# Reshaping a minibinder against a Microbacteriaceae endonuclease domain-containing protein

The starting design is an 87-residue minibinder that lays its beta sheet against helices and loops of the target, an endonuclease domain-containing protein from Microbacteriaceae.

Target sequence, possibly a single domain: MWSDSGLESLVVPRLRWLRLPLRRQAWVAGRRVDLLIGDRLVLQIDGAHHTGPQRDDDIAHDAALMLLGYHVIRVGYRHVVDDWPSVQDLIMRAVAQGLHLAR

Starting binder: DDEARAIAEEVARRAREKLNDPSLELLRMLRDEEEPSITAYYYDGKNGVLMVQYDPDEPGEGNLRARISSPEYYETVEEIVKEIRAQ

A model of the two together, with the target as the first chain:
């Protein structure tokens, strides 16, 4: 899970133009996620020290969210900082297909 | 009142010309029943997504916005929006 200050300073301002609900540190399916876009699109940002055991836990969490009807985009912190266009492209493709909308 | 749809379609028409992408087509249009604003998404599976937002209630240059997911066309899309605002 990425810090709330990083979400507030780097991610939310870059997505404000979407004019969608953006919920930082949202509580979803009994666990906290980094960002919820609209009703069902989850953005998870891995920190610099994403290790093997942590990765396995994240894979299971993402799968649980998907089974509950959420769509999950998981990206590394370095892409958010150094390759924002790639992160934006994933989000724009998901939103264009309505993956953020309620069922 | 289809002003918002007409504006979005004009952005897309110019994008097709300047990007040489006649396959760019409307995938989804979201319209608030209580508000005159729209968000329209145009898609070409290879070139990505063009998003157009128009909100006549927003003051200034912010009432028409467009973004394209492919970085090589960011400036082209910004130029299209500026041209339409100048009309």
């Amino acid at each position: 899970m990425w810090s709330d200050s990083g979400l507030e300073s780097l991610v939310v301002p870059r997505l404000r133009w979407l004019r969608l609900p953006l919920r930082r540190q949202a509580w979803v399916a009994g666990r906290r996620v980094d960002l919820l876009i609209g009703d069902r699109l989850v953005l998870q940002i891995d920190g610099a020290h994403h290790t093997g055991p942590q990765r396995d836990d994240d894979i299971a969490h993402d799968a649980a969210l998907m089974l509950l009807g959420y769509h999950v985009i998981r990206v590394g912190y370095r892409h958010v900082v150094d390759d924002w266009p790639s992160v934006q492209d994933l989000i724009m493709r998901a939103v264009a297909q309505g993956l953020h909308l309620a069922r | 009142d289809d002003e918002a749809r007409a504006i979005a379609e004009e952005v897309a028409r110019r994008a097709r010309e300047k990007l040489n992408d006649p396959s760019l087509e409307l995938l989804r249009m979201l319209r608030d029943e209580e508000e005159p604003s729209i968000t329209a998404y145009y898609y070409d599976g290879k070139n990505g997504v063009l998003m157009v937002q128009y909100d006549p209630d927003e003051p200034g240059e912010g009432n028409l916005r467009a973004r394209i997911s492919s970085p090589e066309y960011y400036e082209t899309v910004e130029e299209i929006v500026k041209e339409i605002r100048a009309q």

At the centre, binder L27, Y41 and V49 cover a helical patch formed by target M92, R93, V95 and A96. Binder M51 and R67 rest against target W17, while binder D55 and E58 form salt bridges with target R19.

All structures and outcomes here are predicted rather than measured, and may not reflect real binding. Each variant is built from and compared with the best design so far, called the template.

## 1. R28W, R67E, Y74F

Binder R28 hydrogen-bonds to the backbone of target A96 and Q97, R67 leans on target W17, and Y74 hydrogen-bonds to target Q88. What do these swaps do to affinity?

Result: They reduce predicted affinity.

The variant finds no reliable placement. Losing the arginine and tyrosine hydrogen bonds is a plausible cause, though the swaps cannot be judged separately.

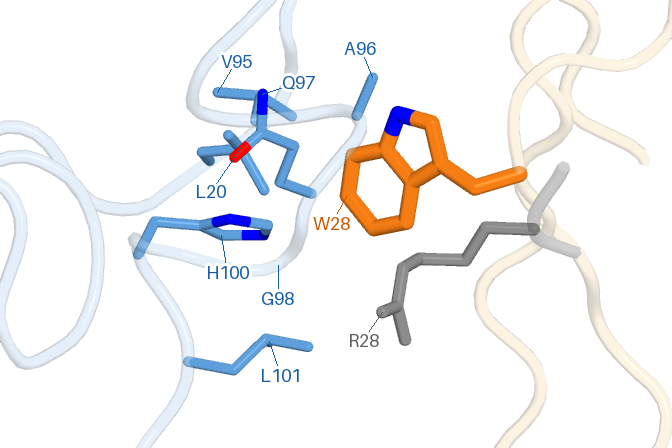
R28W near target V95, A96 and Q97, with the old side chain gray, the new one orange and target residues blue. Each close-up shows one of several predicted models, with close polar atoms joined by dashes; a bond that most other predictions lack is treated as absent in the text.

## 2. D55E, R65Y, R67F

Binder D55 pairs with target R19, R65 puts a like charge near that arginine, and R67 touches target W17. Should we expect these swaps to improve the binder?

Result: No, expect a decline.

How this variant docks is uncertain. Any relief from removing the charge at 65 is apparently outweighed.

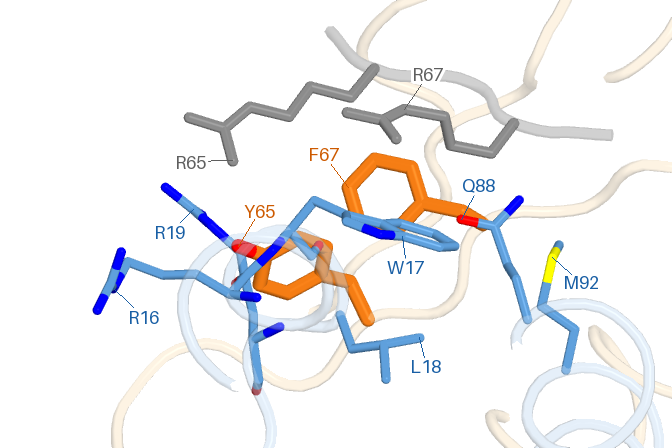
R67F and R65Y, overlaid on the template's pose, near target W17 and R19.

## 3. L30E, M51I

Binder L30 grazes target H100 and L101, and M51, on the third strand, rests on target W17. What consequence do these swaps have for binding?

Result: Predicted binding strengthens, and this becomes the template.

I51 reaches target M92 as well as W17, while E30 stays marginal. Binder R28 shifts a hydrogen bond from the target's Q97 backbone to V95, and binder N47 gains one to target R93, although binder L27 and S69 loosen. Isoleucine may help by bridging two hydrophobic side chains, but the glutamate could contribute too.

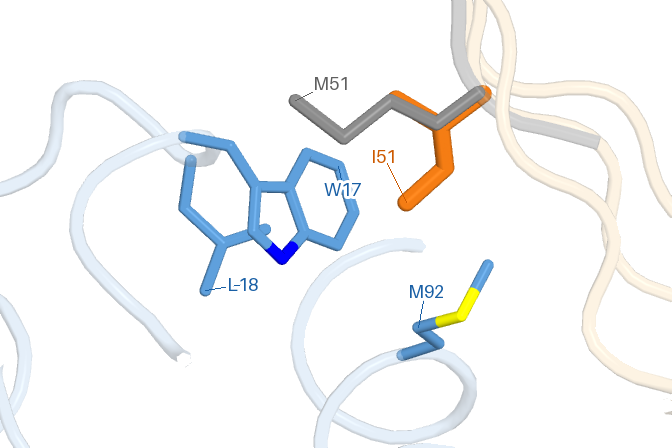
M51I beside target W17, L18 and M92.

## 4. L27F, I51V

Binder L27 now only brushes target A96 and Q97, while I51 spans target W17 and M92. How do these swaps affect affinity?

Result: Predicted affinity falls sharply.

No dependable complex emerges. Phenylalanine may be too bulky beside the target helix, and valine's share in the loss is unclear.

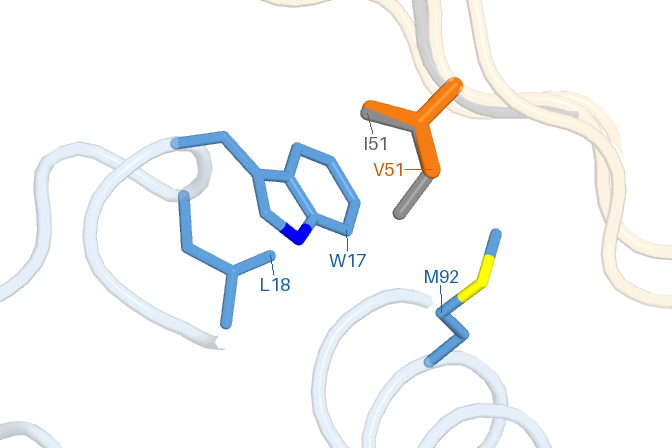
I51V, overlaid on the template's pose, beside target W17 and M92.

## 5. Y41F, I68V

Binder Y41, on the second strand, lies against target V95 and A96, and I68, on the fourth, skims target M92. Would these small trims improve the binder?

Result: No, expect a large decline.

The binding position becomes uncertain. Phenylalanine keeps tyrosine's ring, so the old contacts do not explain such a loss.

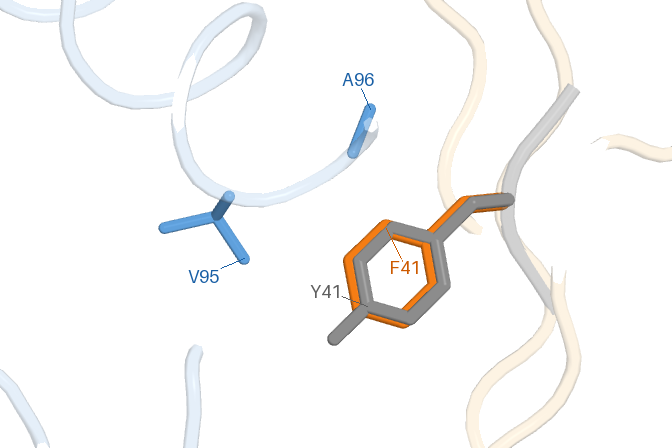
Y41F beside target V95 and A96.

## 6. R28K, N47S, Q53L

Binder R28 hydrogen-bonds to the target backbone at V95 and A96 and touches L101. Binder N47 bonds to target R93, and Q53 to the backbone of target W17. What follows for binding when all three change?

Result: Modelled binding becomes much weaker.

There is no convincing fit. Each swap shortens or removes a hydrogen-bonding side chain, which probably leaves target partners unsatisfied.

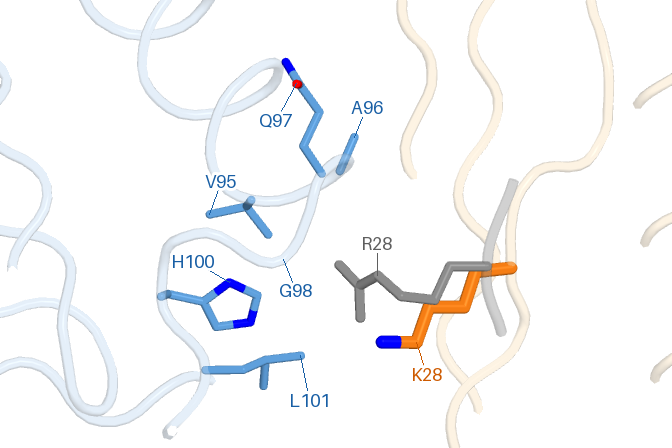
R28K, overlaid on the template's pose, near target V95, A96 and L101.

## 7. L27T, R67F, S69E

Binder L27 lightly touches target A96 and Q97, R67 meets target W17, and loop residue S69 meets target M92. What do these swaps do to affinity?

Result: They greatly reduce predicted affinity.

The complex is poorly defined. One possibility is that E69 repels nearby target D89, though losing R67 may also matter.

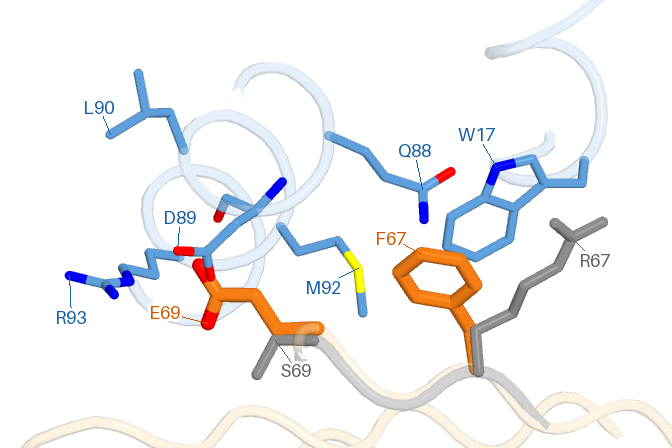
R67F and S69E, overlaid on the template's pose, near target W17, D89 and M92.

## 8. R28K, N47F

Binder R28 holds the target backbone at V95 and A96, and loop residue N47 hydrogen-bonds to target R93. If we introduce these swaps, should the binder improve?

Result: No, expect a steep decline.

No trustworthy pose appears. Lysine keeps the charge but may not reproduce arginine's spread of hydrogen bonds, and a phenyl ring cannot replace asparagine's.

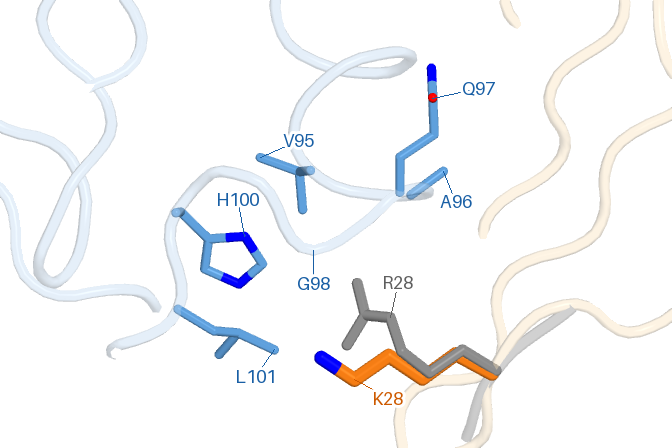
R28K, overlaid on the template's pose, beside target V95, A96 and G98.

## 9. E33R, I68V, S70R

Binder loop residues E33 and S70 have no lasting target contact, and I68 just reaches target M92. What consequence do these swaps have?

Result: Computed binding strengthens, and all three enter the template.

Neither arginine finds a consistent partner and V68 remains peripheral, but binder S69 now nestles against target D89. The contacts do not clearly explain the gain.

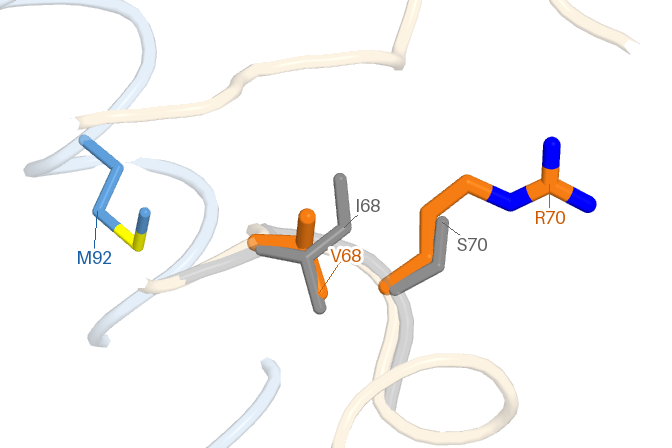
I68V and S70R with target M92.

## 10. L27F, N47L

Binder L27 grazes target A96 and Q97, and N47 now only skirts target D89 and R93. What do these swaps do to affinity?

Result: Predicted affinity drops heavily.

The variant cannot be placed reliably. L27F again accompanies a large loss, suggesting crowding, although leucine at 47 may also suit its charged neighbours poorly.

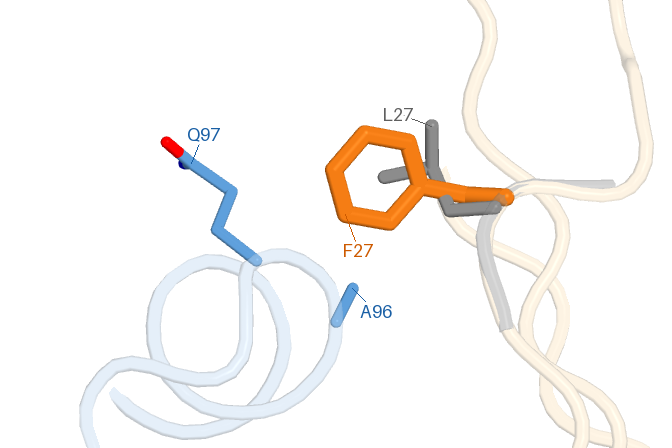
L27F beside target A96 and Q97.

## 11. E30V, V68M

Binder E30 sits at the fringe of target H100 and L101, and V68 at the fringe of target M92. Should we expect an improvement from these swaps?

Result: No, expect a large decline.

The docking is unresolved, and such faint contacts explain little. Position 30 may prefer a polar side chain, or 68 a compact one.

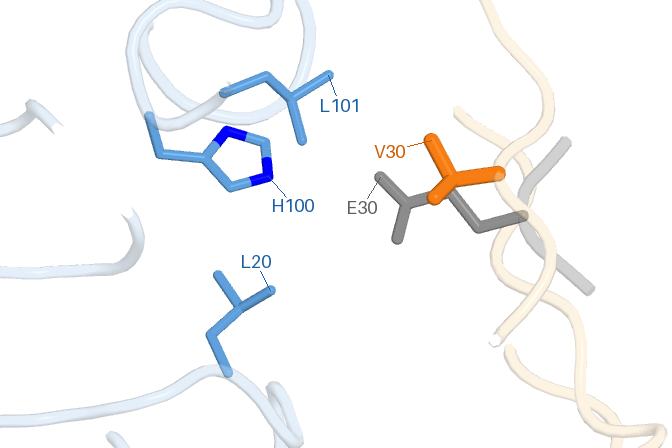
E30V near target L20, H100 and L101.

## 12. N20G, L27T, I51A

Binder N20 has no regular target partner, L27 brushes target A96 and Q97, and I51 contacts target W17 and M92. What does shrinking all three mean for binding?

Result: Predicted binding strengthens, giving a new template.

A51 keeps only target W17, and T27 grazes target A96. Binder R28 settles against target A96, Q97 and G98, giving up its A96 hydrogen bond and L101 contact, while binder Y74 loses its bond to target Q88. The gain may reflect a resettling of the sheet.

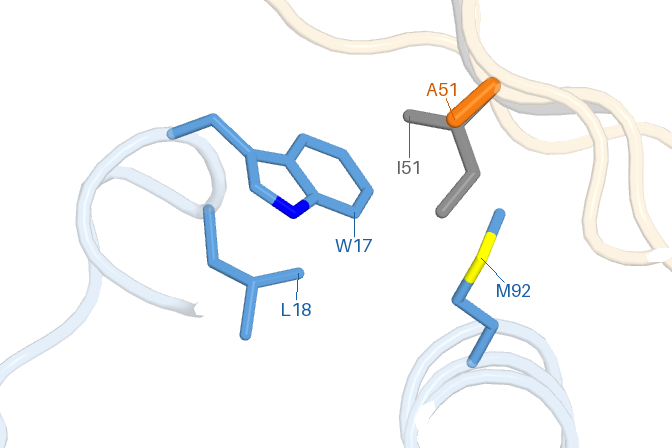
I51A beside target W17, L18 and M92.

## 13. E30A, R33E, S37P

In this template, binder E30 hydrogen-bonds to target H100, R33 touches target P21 and salt-bridges to target D39, and S37 hydrogen-bonds to target R19. How do these swaps change affinity?

Result: They sharply reduce predicted affinity.

No clear binding mode remains. Alanine and proline cannot make those side-chain hydrogen bonds, and E33 probably repels target D39.

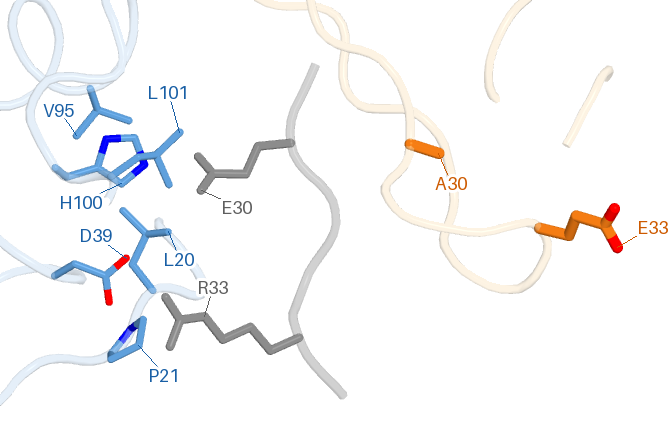
E30A and R33E, overlaid on the template's pose, near target P21, D39 and H100.

## 14. M29E, Y41F, N63S

Binder Y41 covers target V95 and A96, while M29 and N63 make no persistent contact. Would these swaps improve the binder?

Result: No, expect a severe decline.

The placement is again doubtful. Y41F recurs in a large loss, hinting that the hydroxyl matters, though the contacts do not show why.

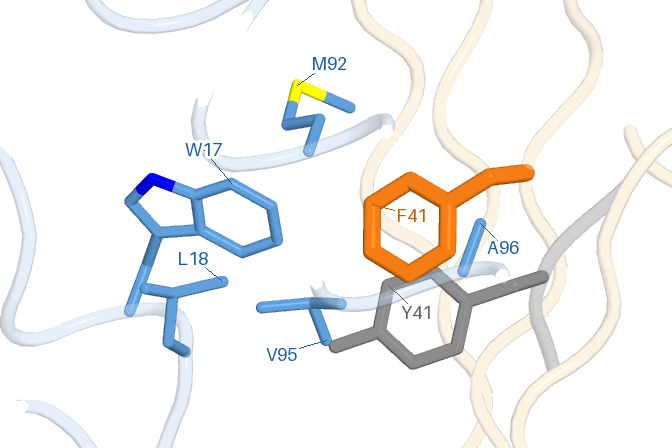
Y41F, overlaid on the template's pose, near target M92, V95 and A96.

## 15. T27L, D44Q, A51I

Binder T27 skims target A96, D44 has no stable target partner, and A51 touches target W17. What consequence do two reversions and a new glutamine have?

Result: Modelled binding strengthens, and the variant becomes the template.

L27 presses against target A96 and Q97, I51 regains target M92, and Q44 brushes target R93, A96 and Q97. Binder Y42 joins target V95 and A96 as Y41 leaves V95. Binder I38 replaces S37 against target R19, and binder E30 packs less closely. Fuller hydrophobic coverage may explain the gain, though D44Q could share the credit.

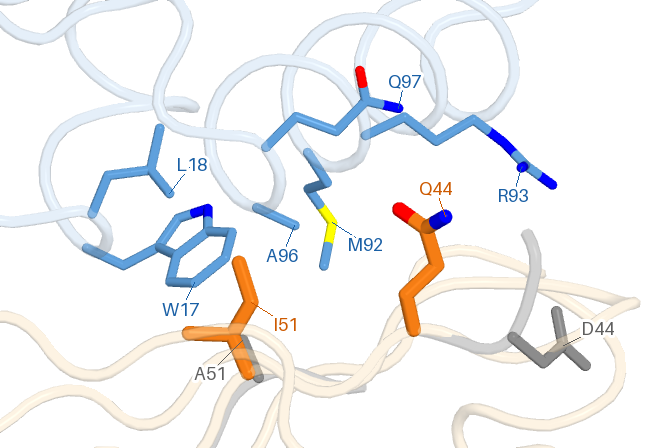
A51I and D44Q near target W17, M92, R93 and Q97.

## 16. R28S, D32E, V68R

Binder R28 bonds to the target backbone at V95 and lies along A96 and G98. Binder D32 salt-bridges to target R19, and V68 grazes target M92. What do these swaps do to affinity?

Result: Predicted affinity falls steeply.

No credible arrangement emerges. Serine is probably too short to stand in for R28, and the other swaps may add to the damage.

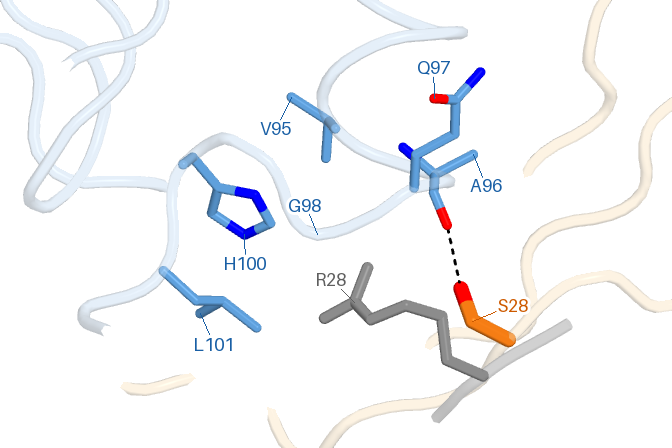
R28S near target V95, A96 and G98.

## 17. R33D, I38E, G48F

Binder R33 engages target P21 and D39, I38 rests on target R19, and G48 just reaches target R93. If we introduce these swaps, should the binder improve?

Result: No, expect a decline.

D33 loses both partners, E38 forms a salt bridge with target R19, and F48 stays marginal. Binder N47 gains a backbone hydrogen bond with target R93, but binder R65 moves near the like-charged target R19. The new bonds apparently fail to cover the costs.

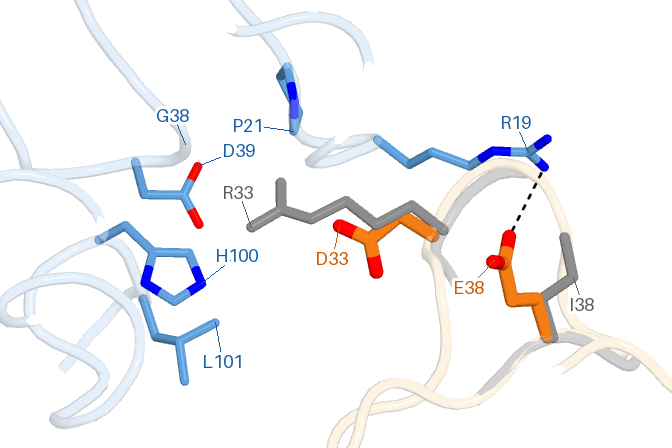
R33D and I38E near target R19, P21 and D39.

## 18. E30L, R33E, R67W

Binder E30 hydrogen-bonds to target H100, R33 holds target P21 and D39, and R67 lies against target W17. What consequence do these swaps have for binding?

Result: Predicted binding weakens, so the template stays.

L30 turns to target L101, W67 keeps target W17, and E33 disengages. Binder R28 moves its backbone bond from target V95 to Q97, which binder Q44 also bonds to. Losing the pairings with target D39 and H100 likely outweighs the additions.

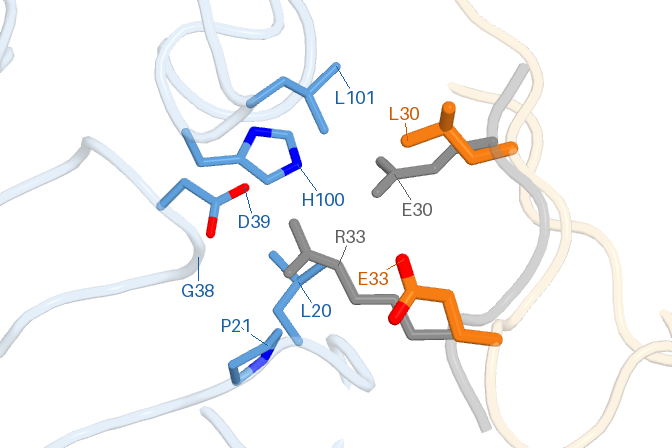
R33E and E30L near target P21, D39, H100 and L101.

## What this target wants from a binder

Variant 15 is the best design overall, predicted to be far better than the start and with a confidently modelled interface. It carries N20G, L30E, E33R, D44Q, M51I, I68V and S70R.

Final binder: DDEARAIAEEVARRAREKLGDPSLELLRMERDREEPSITAYYYQGKNGVLIVQYDPDEPGEGNLRARVSRPEYYETVEEIVKEIRAQ

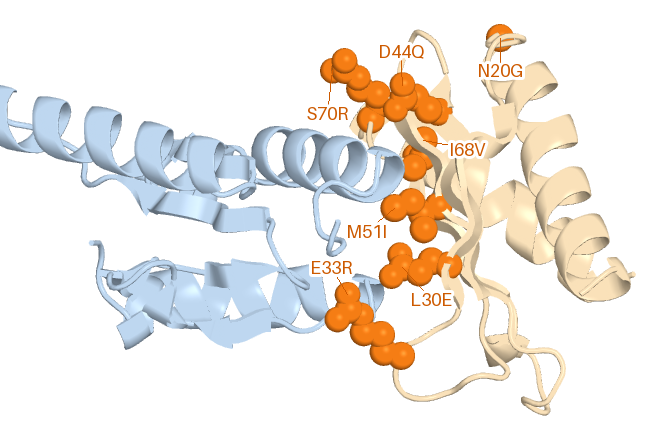
The final complex, with the target pale blue, the binder pale orange and side chains that differ from the start as orange spheres.

The predictions favor a hydrophobic sheet face over target W17, M92, V95 and A96, supplied by binder L27, Y42, V49 and I51. Moderately sized aliphatic side chains suit 27 and 51, although threonine and alanine there also feature in an improved variant.

Around that core, they favor specific polar partners. Binder R28 bonds to the backbone at the end of the target helix, E30 to target H100, and Q53 to the backbone of target W17. Binder R33 and D32 complement the charges of target D39 and R19. Binder R67 flanks target W17, while S69, P71 and Y74 meet target D89, P85 and Q88. Binder R70 remains close to target R93, a possible source of repulsion.

The predictions disfavor replacing R28, even with lysine, as well as replacing R67 or N47, putting phenylalanine at 27 or 41, lengthening 68 to methionine or arginine, or returning to a hydrophobic residue at 30 or an acid at 33. Because every variant combines swaps, these preferences are inferred from recurring patterns, and none is established for a single swap alone.